Client: The surface the binder covers is mostly helical, with a neighbouring strand and loops, and it mixes greasy patches with charged and polar residues. The target is a PIN domain-containing protein from the TACK group, and the binder is an antibody Fv. Residues are numbered sequentially along each chain as shown.

Target: MVEVHLDTDVLIDLIERKPLNEIISLMERYDFKISAVVFFEFMVGVYRTGRTYLKPLILNYIEVLPITREIADKSAEIEAELMKRGEPIDARNLMIASTAIVREAMLWTNNLKHFQRLKSYGLKLFNSRV

Starting binder, heavy-chain then light-chain: VH: DVQLQESGPSLVKPSQTLSLTCSVTGDSVASHKWSWIRKFPGNRLEYMGFVPPYEEPYYNPSLKSRISITRDTSKNQYYLDLNSVTTEDTATYYCANHRLSYWGQGTLVTVSA VL: DIVLTQSPATLSVTPGNSVSLSCRASQSIYFHLHWYQQKSHESPRLLIKYANILQSGIPSRFSGSGSGTDFTLSINSVETEDFGMYFCQQTNELPYTFGGGTKLEIK

Folding the sequences together gives this model.
Amino acid sequence: MVEVHLDTDVLIDLIERKPLNEIISLMERYDFKISAVVFFEFMVGVYRTGRTYLKPLILNYIEVLPITREIADKSAEIEAELMKRGEPIDARNLMIASTAIVREAMLWTNNLKHFQRLKSYGLKLFNSRV
Amino acid sequence: DVQLQESGPSLVKPSQTLSLTCSVTGDSVASHKWSWIRKFPGNRLEYMGFVPPYEEPYYNPSLKSRISITRDTSKNQYYLDLNSVTTEDTATYYCANHRLSYWGQGTLVTVSA
Amino acid sequence: DIVLTQSPATLSVTPGNSVSLSCRASQSIYFHLHWYQQKSHESPRLLIKYANILQSGIPSRFSGSGSGTDFTLSINSVETEDFGMYFCQQTNELPYTFGGGTKLEIK
């Protein structure tokens, strides 16, 4: 089963804008994972809106990946390179991408402009047709 | 498809440690959460706990410090240790994925002197 | 812990008739309720996820309904292969818990 990491906007679209049976069907077809950064961003919205019943659904179907020392080190290496080029990237997006890079997985994102730059550092982008 | 199979002794003496192995094929023990469940005589099911890939295991508070769930990713196996057993721990033990959609065949463990 | 109360404990039915099995939660579990069948000498078999999502390979005579605290498993036109134990189970919070079961038996 193909490992696919979700960025926050994609996770929101899947969980909040599709019927539950379609969500479950997708989660049975792909091995979806999210970084701890994505989990944080999603759960801020959940707690702000009181929709805490979504938390068990996420945790039941999606593994939340830690930001390890290896991922932090990869992120720092990439950011330093981008800073030399005058093209720094938001730390959250970089850690999301680096999590996928270190795990040799694809990232599903609707924000192609920011993540396209990271393909030269090993980021693979998932076909977004769903 | 995912397959799970329990193995271990069928008879354990009181006060000893009950130790079971679950062998997993078709999915990764390293990448997902894996569960133990038991069924007592009289058809009562109890969720015992799970081992996650990136965090500490979860244990049902009813089992407190008696339970340990561990894994060996190189063998694609995970394990149940239940310490200080009594006859009340006599049950059929199942391993299952976290979603409880794939179950092993179950193994009856009798705790008897 | 969330207590799931199943009723009746035993349900006798003639094949061809329809039945409903009840599961009541001690507090709201929203849609986080699942149904299992267990026949003699078999492992539990997942029938329905999240109150009403029928699992692949399960006959369409099975259906689920309910939310919050009251849930129902319905079997239209019971067949002889349907006899056995039925359990509900919740995943709203840890520890996950099971109902006490309903035994479906031939009348």
């Amino acid at each position: 089963m193909v490992e696919v990491h979700l960025d926050t906007d994609v996770l929101i679209d899947l969980i909040e804008r599709k019927p539950l049976n379609e969500i479950i069907s997708l989660m049975e077809r792909y091995d979806f994972k999210i970084s701890a950064v994505v989990f944080f961003e999603f759960m801020v919205g959940v707690y702000r809106t009181g929709r805490t019943y979504l938390k068990p659904l996420i945790l039941n179907y999606i593994e939340v990946l830690p930001i390890t020392r290896e991922i932090a080190d990869k992120s720092a290496e990439i950011e330093a390179e981008l800073m030399k080029r005058g093209e720094p990237i938001d730390a959250r997006n970089l850690m999301i991408a680096s999590t996928a890079i270190v795990r040799e997985a694809m990232l599903w994102t609707n924000n192609l402009k920011h993540f396209q730059r990271l393909k030269s550092y090993g980021l693979k982008l998932f076909n977004s047709r769903v | 498809d995912v397959q799970l199979q329990e193995s271990g002794p069928s008879l354990v003496k009181p006060s000893q440690t009950l130790s079971l192995t679950c062998s997993v094929t078709g999915d990764s023990v390293a990448s997902h959460k894996w569960s133990w469940i038991r069924k007592f005589p009289g058809n009562r099911l109890e969720y015992m706990g799970f081992v996650p890939p990136y965090e500490e295991p979860y244990y049902n508070p009813s089992l407190k410090s008696r339970i340990s769930i561990t894994r060996d990713t190189s063998k694609n196996q995970y394990y149940l240790d239940l310490n200080s057993v009594t006859t009340e721990d006599t049950a059929t033990y199942y391993c299952a994925n976290h979603r409880l959609s794939y179950w092993g065949q179950g193994t009856l463990v009798t705790v008897s002197a | 812990d969330i207590v799931l109360t199943q009723s009746p404990a035993t349900l006798s039915v003639t094949p061809g008739n329809s039945v409903s099995l009840s599961c009541r939660a001690s507090q709201s579990i929203y849609f986080h309720l699942h149904w299992y069948q267990q026949k003699s000498h078999e492992s539990p078999r997942l029938l329905i996820k999240y109150a009403n999502i029928l699992q692949s390979g399960i006959p369409s005579r099975f259906s689920g309904s309910g939310s919050g605290t009251d849930f129902t498993l319905s079997i239209n036109s019971v067949e002889t292969e349907d006899f056995g134990m039925y359990f509900c189970q919740q995943t709203n919070e840890l520890p996950y818990t099971f109902g006490g079961g309903t035994k479906l038996e031939i009348k």

How does the starting design sit on that surface?

Consultant: The light-chain covers a greasy area. Its Y30, F31 and H32 gather around the target's Y53, P56 and L57, while Y50 and I53 reach the target's L20 and I24. Light-chain K49 forms a salt bridge with the target's E28. The heavy-chain takes the more polar side: K33 pairs with the target's E63, Y54 meets L65, P66 and R103, and H98 and R99 reach N60 and Y61. Structures and binding effects alike are computed here; however plausible, none has been measured.

Client: Round one makes two light-chain changes to the starting design, the first incumbent: F to L at position 31 in CDR-L1, and Y to N at position 96 in CDR-L3. Is predicted binding higher or lower?

Consultant: Much lower, by prediction, so the incumbent stays. F31 packs on the target's L20 and Y53, while Y96 only grazes N60. The variant has no reliably modelled placement, so its contacts can't explain the drop. Leucine does lack phenylalanine's aromatic ring, and asparagine is smaller and more polar than tyrosine, but the two effects can't be separated.

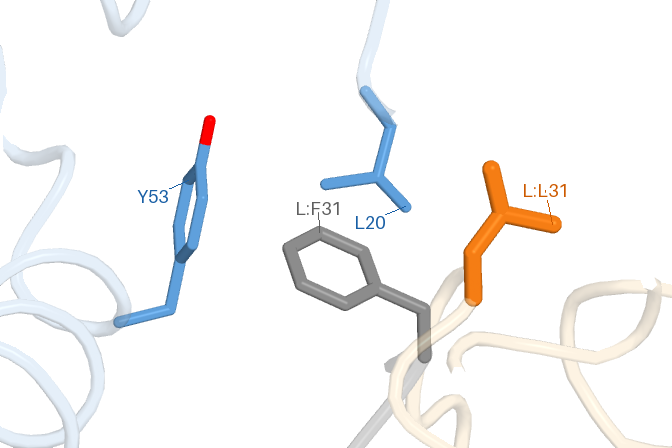
Light-chain F to L at position 31, near the target's L20 and Y53, with the old side chain in gray, the new one in orange and target residues in blue. Here and below, any dashes link polar atoms that lie close in one sampled model; a bond that most other predictions lack is treated as absent in the text.

Client: Round two changes the heavy-chain CDR-H3 twice: H to Q at position 98 and R to Y at position 99. Is the variant a stronger binder than the incumbent, or a weaker one?

Consultant: A weaker one, the model predicts, and the incumbent stays. H98 packs on the target's N60; Q98 instead hydrogen-bonds to that residue's backbone. R99 and Y99 both pack on the target's Y61 and hydrogen-bond to its backbone. With contacts this similar, the interface doesn't explain the loss, and neither change can be blamed alone.

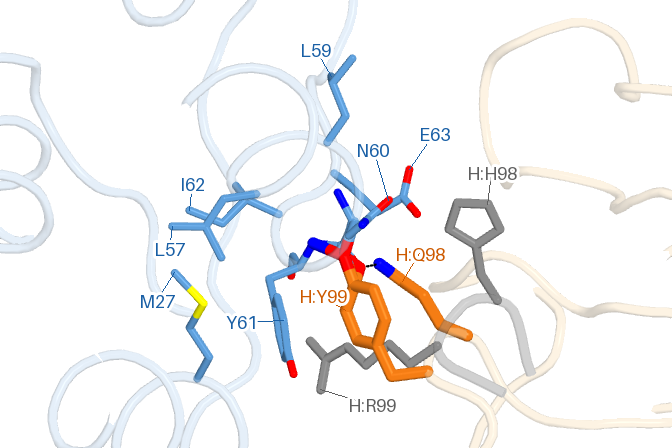
Heavy-chain H to Q at position 98 and R to Y at position 99, near target residues including N60 and Y61.

Client: Round three is a single heavy-chain change in CDR-H1, S to T at position 31. Does it improve binding?

Consultant: No, it's predicted to be roughly neutral, and the incumbent stays. The contact here is a hydrogen bond from the binder's own backbone to the target's K33, and it is present with either residue. Threonine adds only a methyl group, which probably matters little when the side chain isn't making the contact.

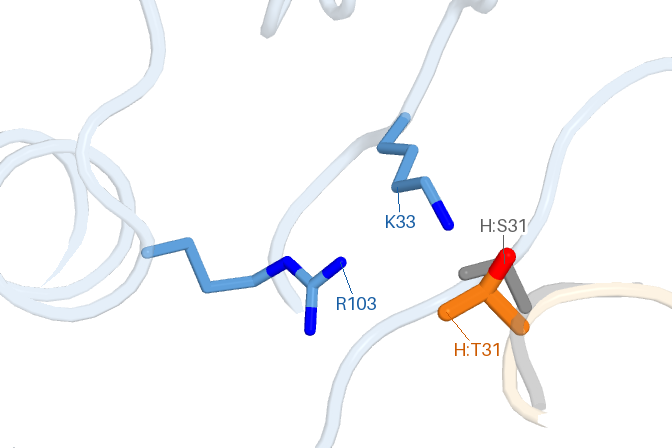
Heavy-chain S to T at position 31, near the target's K33 and R103.

Client: Round four repeats that heavy-chain S to T at position 31 and adds a light-chain change in CDR-L3, N to Y at position 92. Is predicted binding higher or lower than the incumbent's?

Consultant: Higher, by prediction, and this variant becomes the incumbent. N92 hardly meets the target's P56, whereas Y92 packs on Y53. Light-chain K49 also gains packing on the target's I24. Since the heavy-chain change alone was neutral in round three, the gain most likely comes from Y92, whose aromatic ring suits a greasy, aromatic neighbour better than a small polar side chain.

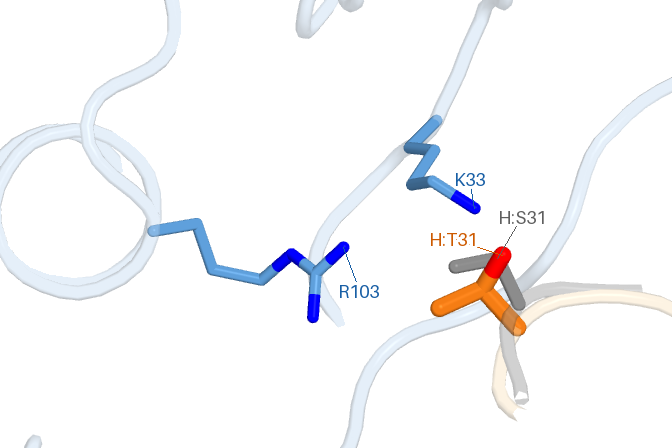
Heavy-chain S to T at position 31, near the target's K33 and R103, in the variant that also carries the light-chain change.

Client: Round five changes H to Y at light-chain position 32, in CDR-L1. A stronger binder than the incumbent, or a weaker one?

Consultant: A stronger one, according to the prediction, and it takes over as the incumbent. Both side chains pack on the target's P56 and L57 and hydrogen-bond to the backbone of Y53. Y32 adds a hydrogen bond to the backbone of L57, and nearby Y92 now packs on P56 too. Tyrosine's larger ring, with its hydroxyl, plausibly lets it do both jobs at once.

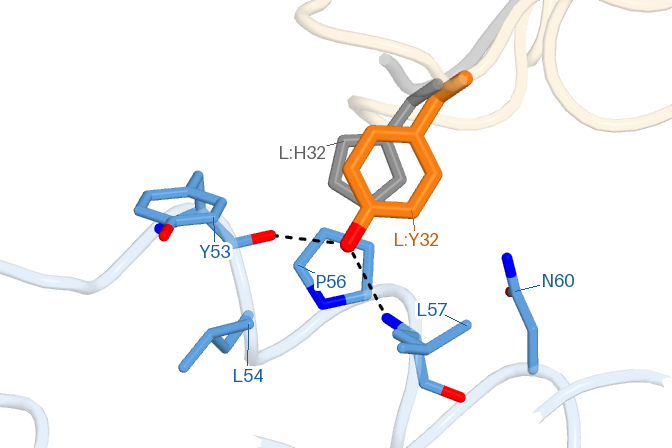
Light-chain H to Y at position 32, near the target's Y53, L54, P56, L57 and N60.

Client: Round six takes light-chain position 32 from Y back to H and changes Y to P at light-chain position 96. Does the pair improve binding?

Consultant: No, it's predicted to make binding far worse, so the incumbent stays. H32 keeps its packing but loses the hydrogen bond to the backbone of the target's L57. At position 96, Y hydrogen-bonds to the target's N60 in the incumbent, and P96 has no steady contact. Going back to H alone would merely restore the previous incumbent, so much of this large drop probably involves proline, which has neither an aromatic ring nor a hydroxyl.

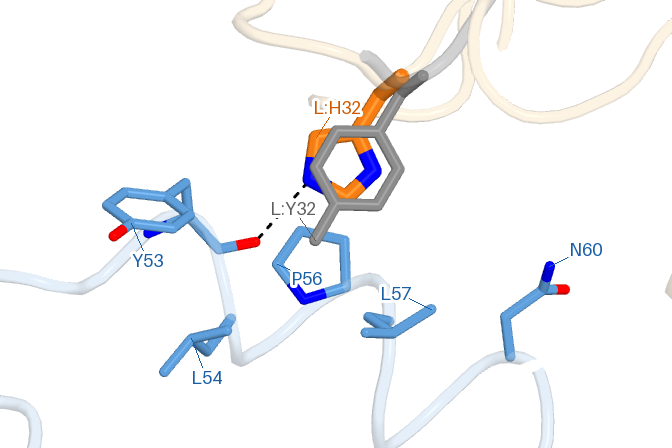
Light-chain Y to H at position 32, near the target's Y53, L54, P56, L57 and N60.

Client: Round seven pairs heavy-chain R to Y at position 99 with light-chain K to S at position 49, a framework residue beside the binding loops. Is predicted binding higher or lower?

Consultant: Much lower, by prediction, and the incumbent stays. Y99 still packs on the target's Y61 but loses the hydrogen bond to its backbone. K49 has a salt bridge with the target's E28 and packs on I24; S49 has no steady contact. Heavy-chain K33 also loses its salt bridge with E63. Serine carries no charge to offer E28, a likely part of the cost, though the two changes aren't separated.

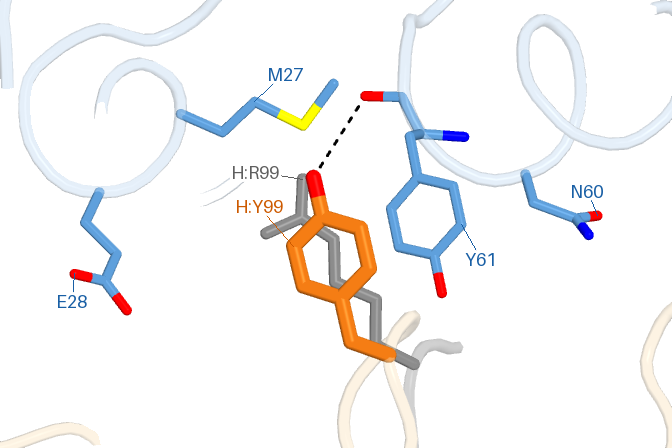
Heavy-chain R to Y at position 99, near the target's M27, E28, N60 and Y61.

Client: Round eight makes two light-chain changes: Y to S at position 30 in CDR-L1 and T to A at position 91 in CDR-L3. Stronger than the incumbent, or weaker?

Consultant: Far weaker, the model predicts, and the incumbent stays. Y30 packs on the target's Y53, while T91 makes only slight contact with P56 and N60. The variant's pose is too uncertain to read contacts from. Losing the aromatic ring at position 30 is a plausible contributor, but this round can't isolate it.

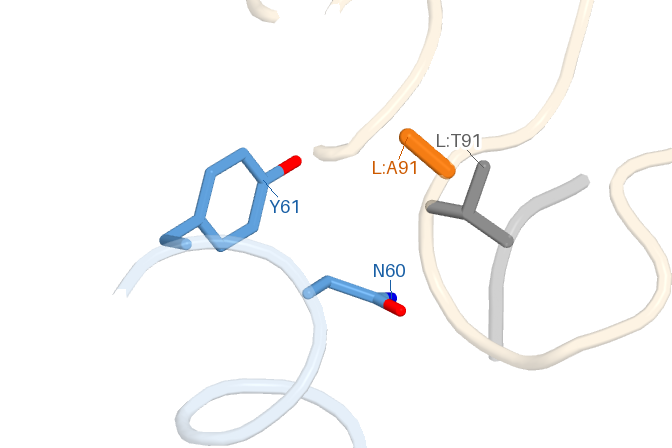
Light-chain T to A at position 91, near the target's N60 and Y61.

Client: Round nine changes Y to N at light-chain position 50, in CDR-L2. Does that improve binding?

Consultant: No, binding is predicted to get worse, and the incumbent stays. Y50 packs on the target's I24, L57 and Y61. N50 packs on L20 and hydrogen-bonds to Y61, but gives up that broader packing. Light-chain K49 also loses its salt bridge with E28. A small polar side chain is probably a poor match for this greasy patch, and the new hydrogen bond doesn't appear to compensate.

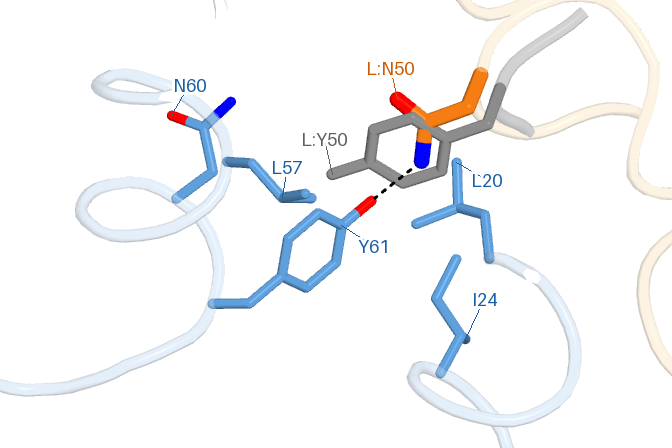
Light-chain Y to N at position 50, near the target's L20, I24, L57, N60 and Y61.

Client: Round ten is Y to A at light-chain position 30, on its own. Is predicted binding higher or lower?

Consultant: Much lower, by prediction, so the incumbent stays. Y30 packs on the target's Y53, and A30 scarcely meets it. Contacts from heavy-chain H32 to the target's D31 and from heavy-chain H98 to N60 also disappear. Alanine is simply too small to replace the ring against Y53, the likeliest reason for the loss.

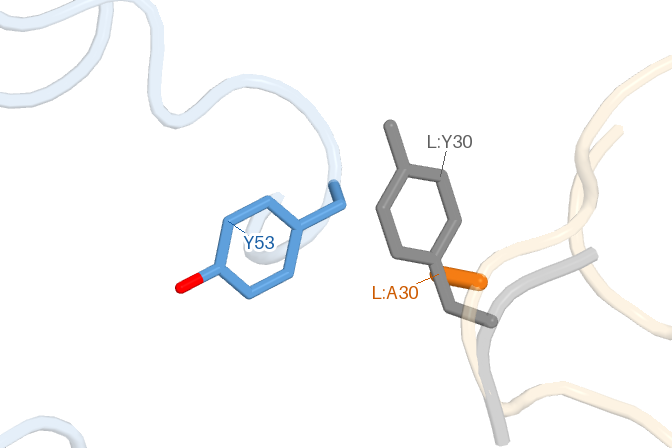
Light-chain Y to A at position 30, near the target's Y53.

Client: Round eleven changes Y to K at light-chain position 92. Is the variant a stronger binder than the incumbent, or a weaker one?

Consultant: A weaker one, by prediction, and the incumbent stays. Y92 packs on the target's Y53 and P56, whereas K92 only skims P56. Lysine swaps an aromatic ring for a charged, flexible chain, which probably suits these two residues less well.

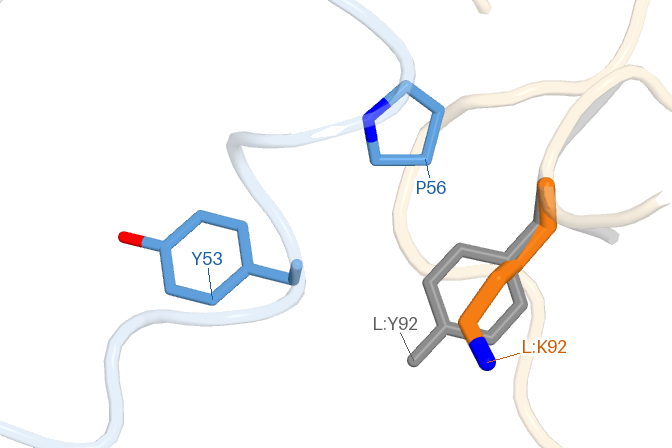
Light-chain Y to K at position 92, near the target's Y53 and P56.

Client: Round twelve makes two light-chain changes, Y to L at position 50 and Y to F at position 96. Do they improve binding?

Consultant: Yes, predicted binding improves, and this variant becomes the incumbent. L50 packs on the target's L20, I24 and Y61, trading L57 for L20. F96 loses the hydrogen bond to N60, though the backbone of light-chain T91 now makes one there. Leucine's greasy side chain plausibly fits its surroundings, but the gain belongs to the pair.

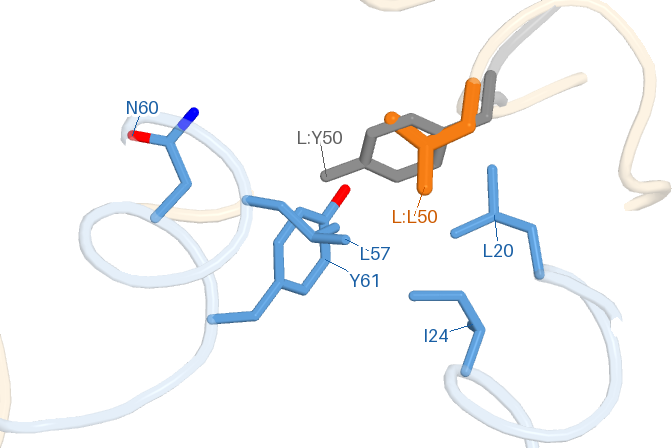
Light-chain Y to L at position 50, near the target's L20, I24, L57, N60 and Y61.

Client: Round thirteen changes Y to R at heavy-chain position 54, in CDR-H2. Is predicted binding higher or lower?

Consultant: Lower, by prediction, and the incumbent stays. Y54 packs on the target's L65 and P66 and hydrogen-bonds to R103. R54 loses all of that and places its positive charge close to R103's, so repulsion is a likely factor. Heavy-chain K33 also loses its salt bridge with E63.

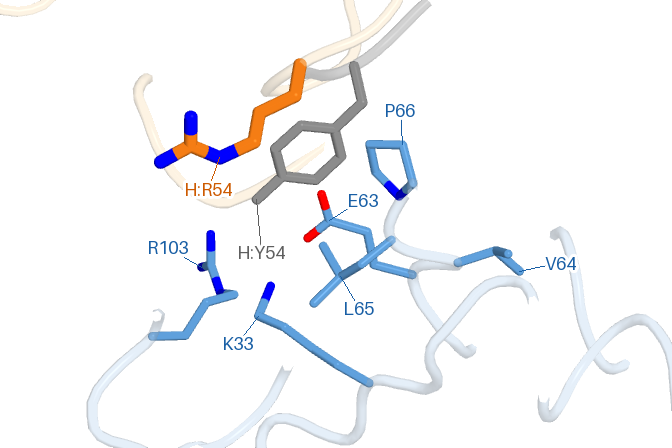
Heavy-chain Y to R at position 54, near the target's K33, E63, V64, L65, P66 and R103.

Client: Round fourteen changes Y to R at light-chain position 32. Stronger than the incumbent, or weaker?

Consultant: Far weaker, the model predicts, and the incumbent stays. Y32 packs on the target's P56 and L57 and hydrogen-bonds to the backbones of Y53 and L57. No trustworthy pose emerges for R32, so its contacts can't be compared. Arginine's charge and missing ring may make it unsuitable here.

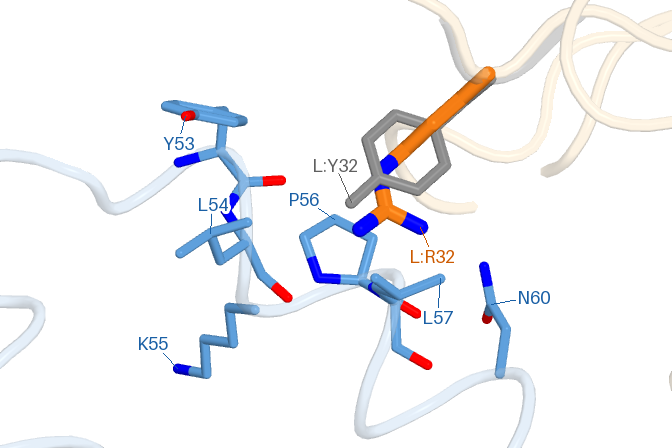
Light-chain Y to R at position 32, laid onto the earlier design's pose, near the target's Y53, L54, K55, P56, L57 and N60.

Client: Round fifteen changes Y to S at the same light-chain position 32. Does it improve binding?

Consultant: No, it's predicted to make binding far worse, and the incumbent stays. S32 keeps no steady contact with the target. Light-chain F31 and L50 both gain packing on L57, but that doesn't appear to make up the difference. Serine is probably too small to replace tyrosine's ring.

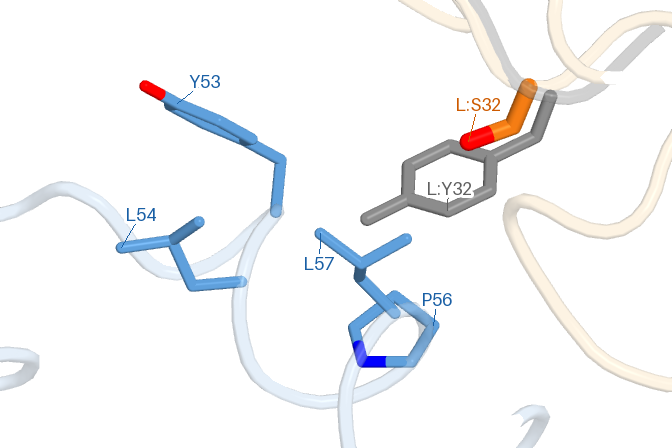
Light-chain Y to S at position 32, near the target's Y53, L54, P56 and L57.

Client: Which design stands at the end?

Consultant: The round-twelve variant, predicted to bind far better than the starting design. It carries T31 in the heavy-chain and Y32, L50, Y92 and F96 in the light-chain.

Final binder, heavy-chain then light-chain: VH: DVQLQESGPSLVKPSQTLSLTCSVTGDSVATHKWSWIRKFPGNRLEYMGFVPPYEEPYYNPSLKSRISITRDTSKNQYYLDLNSVTTEDTATYYCANHRLSYWGQGTLVTVSA VL: DIVLTQSPATLSVTPGNSVSLSCRASQSIYFYLHWYQQKSHESPRLLIKLANILQSGIPSRFSGSGSGTDFTLSINSVETEDFGMYFCQQTYELPFTFGGGTKLEIK

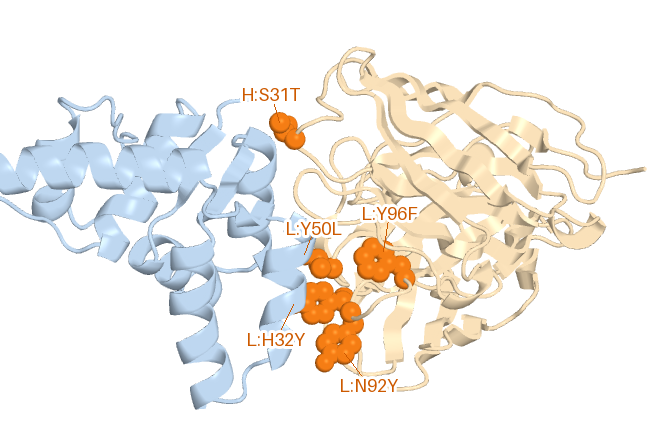
The whole final complex, with the target in pale blue, the binder in pale orange and the side chains that differ from the start as orange spheres.

Client: What does this target want from a binder, then?

Consultant: Above all, the predictions favor aromatic light-chain side chains around the target's Y53, P56 and L57. Position 30 wants its tyrosine; alanine is far too small. Position 32 favors tyrosine over histidine, with serine and arginine much worse. Position 92 favors tyrosine over asparagine or lysine.

Light-chain position 50 faces the target's L20, I24 and Y61 and wants a sizeable, greasy side chain. Tyrosine serves, asparagine does worse, and leucine looks good, though it was tried only alongside F96. Position 96 seems to prefer an aromatic residue, but every change there came with another.

Charge matters at the edges. Light-chain K49 and heavy-chain K33 pair with the target's E28 and E63, and both look worth keeping, although K49 was changed only in a pair and K33 never was. At heavy-chain position 54, keep tyrosine and avoid a positive charge beside R103. Heavy-chain R99 is best left alone, with some doubt, since tyrosine there was always tested with a second change. Heavy-chain position 31 accepts serine or threonine equally.